Side-chain substitutions in a minibinder against a metallo-beta-lactamase domain protein

The target was a metallo-beta-lactamase domain-containing protein from unclassified Chloroflexota.

Target sequence: MGFYGWADWPHFFPVAFNRLPAGDMVSVINNKEFEIHASQVNHLIPCIGLRLECKTSGKVLAYSCDTEPCAQVIRLAKKADVLIHEANGHIHGHSSALQAGDIANQAEAKTLYLIHYPTGENPTDNLVKDAGLRFSGEVHLAEDFLALEL

Starting binder: MRIYLSSGKGGNAFIFVILKLIVKDFKDEFKKVDDDDDDEDKKEKLKEKLRILLQIIQYFINNYKSPEVIKLYKALLKYIS

Co-folded model of the target and the binder:
């Protein structure tokens, strides 16, 4: 009938949800324009990384979500034109820029964009350098409203 | 296709674009199956896909609590039974 607040979502939603089915490279879309896969990644709460293949351009983008370094992201990002990877730091459930560079290198991605990086009191100039110690492709810090063409 | 990044936690605009593609693809597939209304195998596969899509968007709601993502979730809820 009407919608309930967030606290009432389980009542309105009759299907019991357990876990994403064995969640590596799960096909979500495969149509004539796009193919999208999803993988559950390694974070404190459930998080999902994504691989988007644009069939019209042939371009591939991968997105890590919040995660420790993990093989699932390497598979999502295999030969991707762009990997967007978090670089929050070497702490539980997250990745440093060095670790993001290592993941991009193992995936053979062409370009790495770092997101979720610390911006507070500390400068960000070492993040690109750190990722570059393990990754020879281009590394950029994602900025608000930066546009990518796929 | 053009996407927009952000420096912050979610790349939020990017994720919303992806979720919109997923919802649109489901709606288009539902319309085709609804027109072929006697194929129970197609209907059952579509129900299973709906269940998976709702789980995926639920995970992103937990990380990315925006009114736009919530609207996408609610749009898919209309297809339950």
């Amino acid at each position: 009938m009407g919608f309930y607040g967030w606290a009432d979502w389980p009542h309105f939603f009759p299907v019991a949800f357990n876990r994403l089915p064995a969640g590596d490279m799960v096909s979500v879309i495969n149509n004539k324009e796009f193919e999208i896969h999803a993988s559950q990644v390694n974070h404190l709460i459930p998080c999902i990384g994504l691989r988007l293949e644009c069939k019209t351009s042939g371009k591939v983008l991968a997105y890590s979500c919040d995660t420790e370094p993990c093989a699932q992201v390497i598979r999502l990002a295999k030969k991707a034109d762009v990997l967007i990877h978090e670089a929050n730091g070497h702490i539980h459930g997250h990745s440093s820029a060095l670790q993001a560079g290592d993941i991009a290198n193992q995936a053979e991605a062409k370009t790495l964009y770092l997101i979720h990086y610390p911006t507070g009191e500390n400068p960000t100039d070492n993040l690109v350098k750190d990722a570059g110690l393990r990754f020879s492709g281009e590394v950029h810090l994602a900025e608000d409203f930066l546009a990518l063409e796929l | 296709m053009r996407i927009y990044l952000s420096s912050g936690k979610g790349g939020n605009a990017f994720i919303f674009v992806i979720l919109k593609l997923i919802v649109k693809d489901f709606k288009d597939e539902f319309k085709k199956v609804d027109d072929d209304d006697d194929d129970e195998d197609k209907k059952e596969k579509l129900k299973e896909k709906l269940r998976i899509l709702l789980q995926i968007i639920q995970y992103f709601i937990n990380n990315y609590k925006s009114p736009e993502v919530i609207k996408l979730y609610k749009a898919l809820l209309k297809y339950i039974s």

All structures and binding effects described here were computed, and none was measured.

The first mutant changed the binder's I to K at position 3, Y to D at 73 and L to F at 77. In the first strand, I3 had rested against target L61, L148 and L150; in the third helix, Y73 had grazed target W9 and F13, and L77 had lain against F13. The substitutions were predicted to leave a poorer binder than the starting design, which stayed the current lead. The binder shifted, and K3 lost the backbone hydrogen bond to target L148. A charge probably suited this leucine patch badly, though the other changes may have contributed.

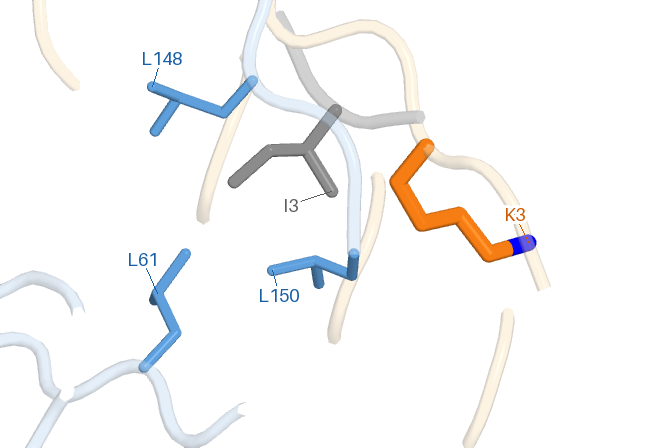
I to K at position 3 beside target L61, L148 and L150, with the old side chain gray, the new one orange and target residues blue. The close-ups each come from a single predicted structure, whose polar contacts are dashed; the discussion ignores those that don't recur across predictions.

The next mutant had L to V at position 5, Y to E at 73 and L to Q at 77. Binder L5 had nestled among target I84, Y113, A142, L146 and L148. The predicted result was poorer binding. The binder moved, and V5 lost target Y113, A142 and the backbone bond to F145, while E73 and Q77 made only glancing contact. Valine may have been too short for this hydrophobic site.

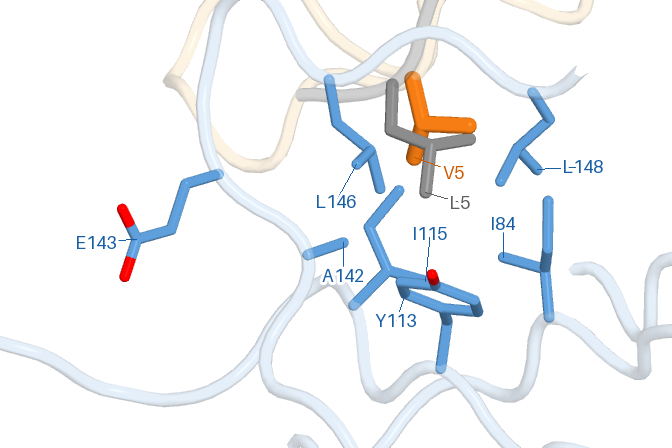
L to V at position 5, with target I84, Y113, A142, L146 and L148.

K to L at position 9 came with F to I at 14 and L to V at 54. The binder's loop residue K9 had leaned on target H116, F14 in the first helix had met L61 and Y63, and L54 had no lasting partner. Together they were a predicted setback. I14 kept its partners, but L9 left target H116 and binder L5 lost target I84. Either the loop change or the smaller helix residue could have loosened the fit.

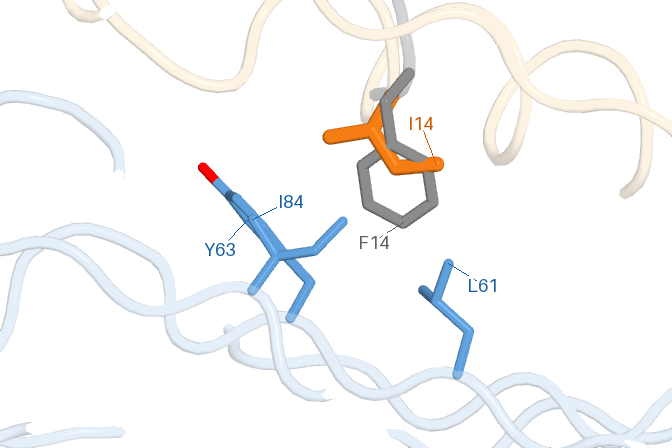
F to I at position 14, with target L61, Y63 and I84.

Then came F to P at position 14, L to V at 21 and F to K at 60. Besides the contacts of F14, these involved binder L21 against target F34 and binder F60 against target I48 and L50. This mutant was expected to bind far less tightly than the current lead. It could not be placed reliably on the target. Proline disrupts helices and was a plausible cause, but was not tested alone.

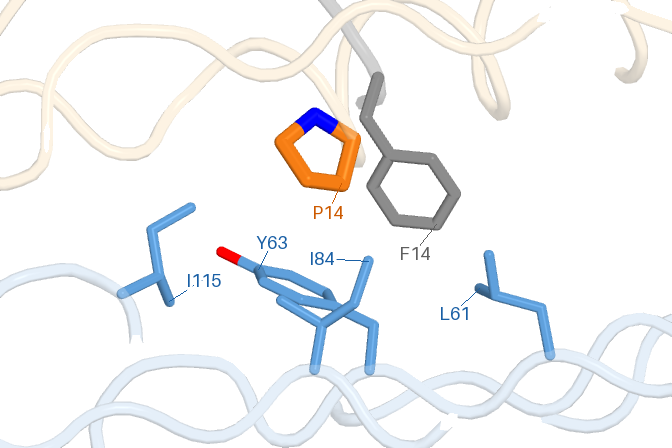
F to P at position 14, with target L61, Y63, I84 and I115.

Another mutant combined I to N at position 22, Y to L at 59 and N to R at 63. Binder I22 had touched target V28 and I29; in the second helix, Y59 had covered P46 and I48, and N63 had skimmed I45, P46 and C47. According to the prediction, it bound far worse. No dependable binding arrangement emerged. Polar asparagine at a hydrophobic site and the loss of the tyrosine ring were both possible explanations.

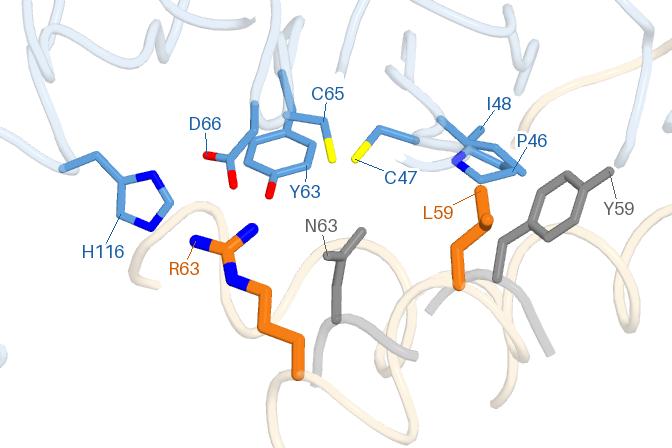
Y to L at position 59 and N to R at 63, laid onto the earlier design's pose, with target P46, C47, I48 and D66.

I to W at position 15 was paired with L to V at 54 and F to L at 60. Binder I15 had sat against target Y63, near the I48 and L50 touched by binder F60. The substitutions were predicted to weaken the binder. W15 reached target L50 as well as Y63, V54 found F13, and L60 lost steady contact. The bulky tryptophan may have displaced the binder, which settled in a different position.

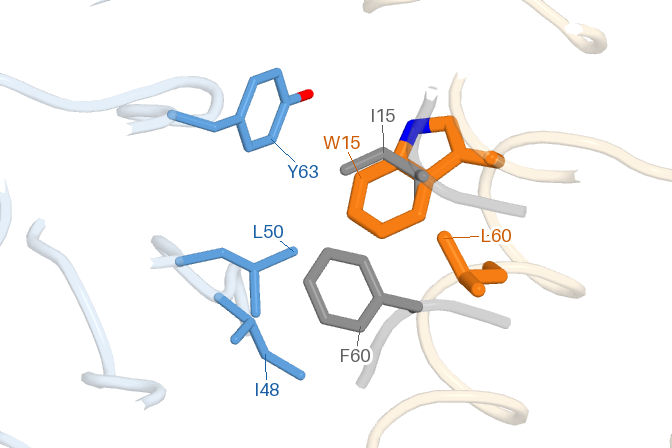
I to W at position 15 and F to L at 60, with target I48, L50 and Y63.

L to V at position 77 was then tested alone, at the binder's contact with target F13. The computed verdict was poorer binding. V77 had no lasting target contact, although binder I18 gained target I36. Valine is shorter than leucine and less favorable in helices, and either property might have mattered.

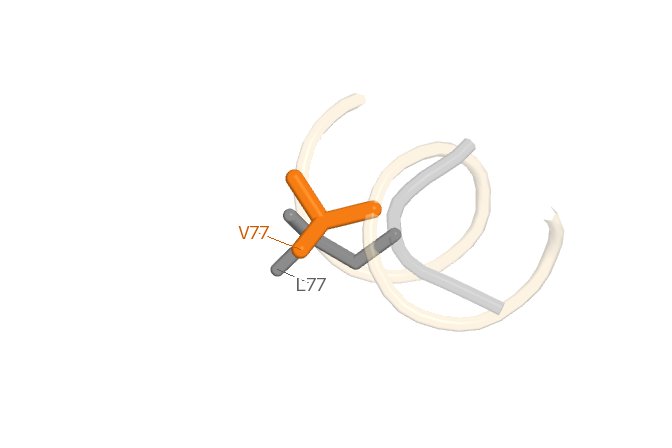
L to V at position 77, with the old binder laid onto the new pose and no target residue near enough to draw.

K to R at position 9 altered the binder side chain resting on target H116. It was a neutral change for predicted binding and was not kept. R9 retained H116 and added a salt bridge to target D66, while binder M1 lost target L52. An exposed salt bridge competes with water, which may explain why it brought no net benefit.

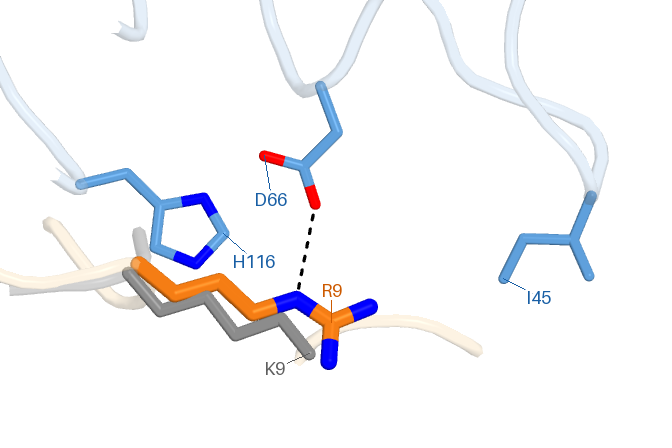
K to R at position 9, with target I45, D66 and H116.

L to I at position 53 changed a second-helix residue that had only brushed target V28. This mutant was expected to bind more tightly, and it became the current lead. I53 still only brushed V28, while binder I22 gained target I36 and binder I56 lost target I48. These contacts did not clearly explain the improvement; a subtle repacking of the helices was one possibility.

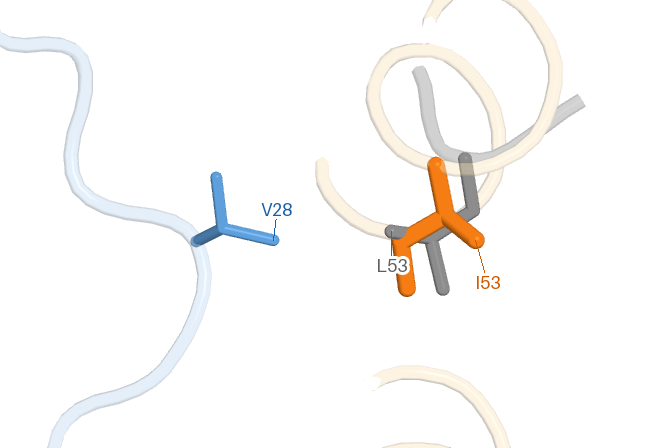
L to I at position 53, with target V28.

On that background came I to Y at position 22, Y to M at 59 and Y to I at 73. Binder I22 had engaged target V28, I29 and I36, Y59 had covered L20, P46 and I48, and Y73 had grazed W9 and F12. The prediction had this mutant binding far worse, and it offered no trustworthy complex. Tyrosine may have crowded the site at 22, but positions 22 and 59 had again changed together, so their effects could not be separated.

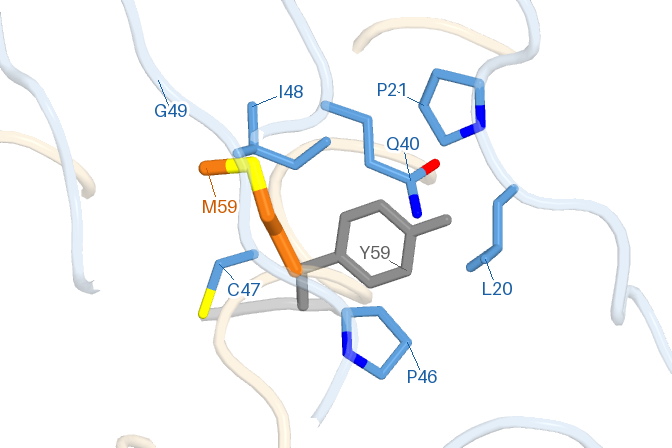
Y to M at position 59, laid onto the earlier design's pose, with target L20, P46 and I48.

The following mutant carried M to Y at position 1, L to N at 5 and D to T at 25. Binder M1 had touched target F34 and L52, L5 had filled its hydrophobic site, and D25 had met I29 and hydrogen-bonded to N31. The set was predicted to make a poorer binder. Y1 kept only its backbone bond to target L150, and T25 lost N31. N5 bonded to the backbone of target E143, F145 and L146 but gave up the nonpolar contacts, which hydrogen bonds probably could not replace.

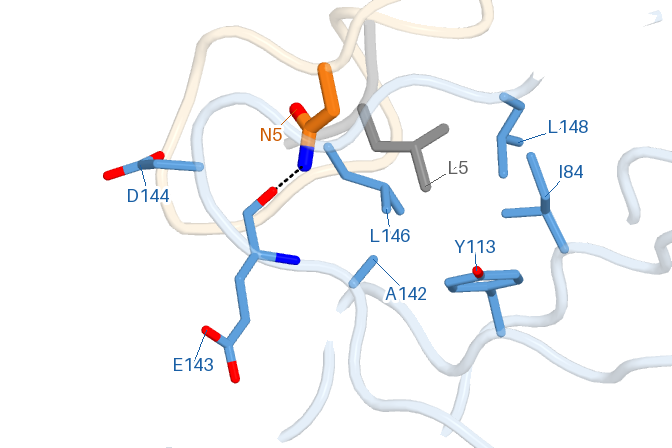
L to N at position 5, with target Y113, A142, E143, L146 and L148.

F to Q at position 60 replaced a binder ring that had lain against target I48, L50 and Y63. Predicted binding was essentially unaffected, and the current lead stood. Q60 merely skimmed Y63, and the binder shifted, bringing its F30 and K47 against target W6. Such contacts may have compensated. The result suggested that losing F60 need not have caused the earlier setbacks.

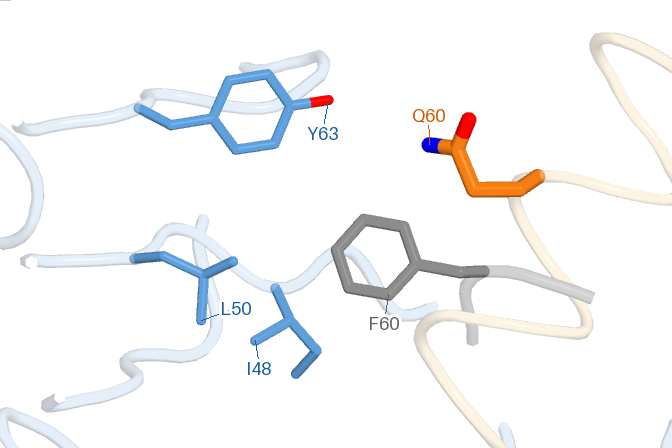
F to Q at position 60, with target I48, L50 and Y63.

Next were M to L at position 1, Q to R at 58 and N to H at 63. Binder M1 had met target F34 and L52, Q58 had grazed F13 and F17, and N63 had skimmed I45, P46 and C47. The combination was a predicted improvement, and all three joined I53 in the current lead. L1 lay against target F34 and L150, while R58 had no steady partner. H63 settled against target C47 and D66 and hydrogen-bonded to D66. A compact ring able to donate a hydrogen bond plausibly suited that acidic site, but no substitution could be credited individually.

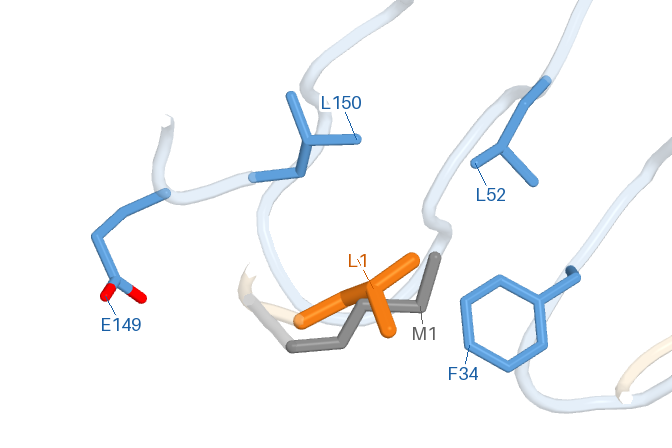
M to L at position 1, with target F34, L52 and L150.

S to N at position 6 came with S to A at 7 and Q to Y at 55. Binder S6 had hovered near target I115 and A142 to D144, S7 had touched Y117 and bonded to H116 and D144, and Q55 had met P21. This mutant was expected to bind about as tightly as the current lead and was set aside. N6 stayed peripheral, A7 lost the side-chain bond to D144 but kept its backbone bonds, and Y55 reached target F17, L20 and I48. Either the hydroxyl mattered little or gains offset its loss.

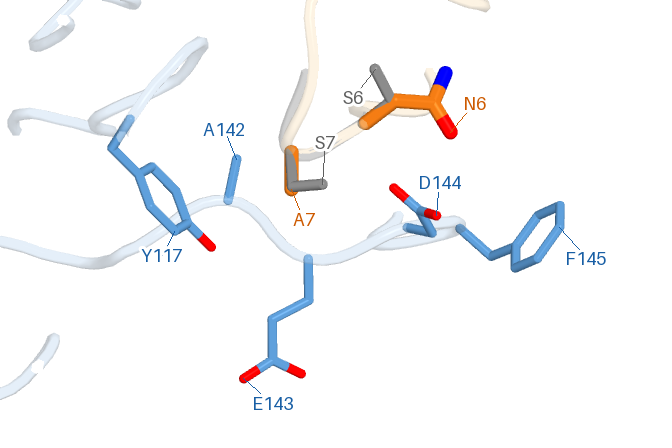
S to A at position 7 and S to N at 6, with target Y117, A142, E143, D144 and F145.

R to A at position 2 was combined with Y to H at 4 and I to K at 22. Binder R2 had formed a salt bridge with target E149, Y4 had covered F145 and A147, and I22 had faced V28, I29 and I36. The mutant was predicted to bind far worse, and its placement was unreliable. Every mutant altering I22 had now fared this way, suggesting a need for an aliphatic residue there, although weakened strand contacts could also have contributed here.

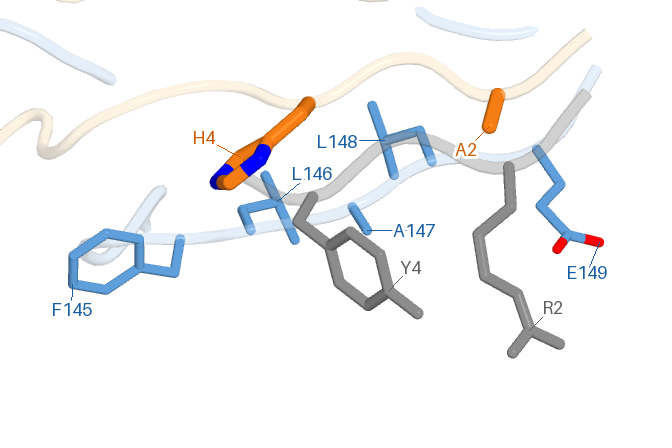
Y to H at position 4 and R to A at 2, with target F145, A147 and E149.

I to L at position 3 altered the binder's contact with target L61 and L148. It was predicted to leave binding essentially unchanged and was not retained. L3 lost those side-chain contacts but, unlike K3, kept the backbone bond to L148. Preserving the strand pairing may have mattered more than exact side-chain shape.

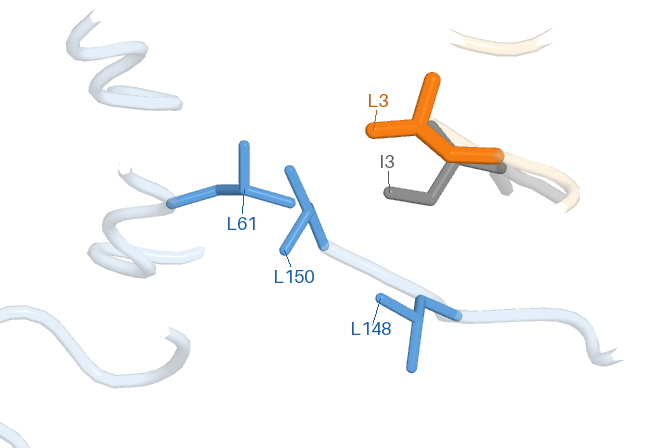
I to L at position 3, with target L61, L148 and L150.

The best design overall therefore carried M to L at position 1, L to I at 53, Q to R at 58 and N to H at 63. It was predicted to bind far better than the starting design, with a confidently modelled interface.

Final binder: LRIYLSSGKGGNAFIFVILKLIVKDFKDEFKKVDDDDDDEDKKEKLKEKLRIILQIIRYFINHYKSPEVIKLYKALLKYIS

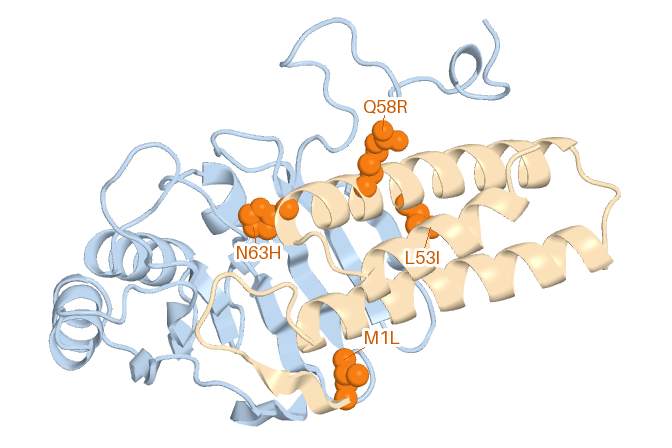
The final complex, with the target pale blue, the binder pale orange and side chains that differ from the start as orange spheres.

For this target, the predictions favored a binder strand paired with target F145 to L150, with leucine at binder positions 1 and 5, isoleucine or leucine at 3, and R2 and Y4 retained. They favored helices presenting F14, I15, I22 and Y59 to the target's hydrophobic face, and H63 beside target D66, though that evidence came from combined substitutions. Single substitutions favored isoleucine at binder position 53 and leucine over valine at 77, and allowed arginine at 9 and glutamine at 60. They argued, mostly through combined changes, against a charge at 3, a shorter or polar residue at 5, proline at 14, and polar, charged or bulky residues at 22.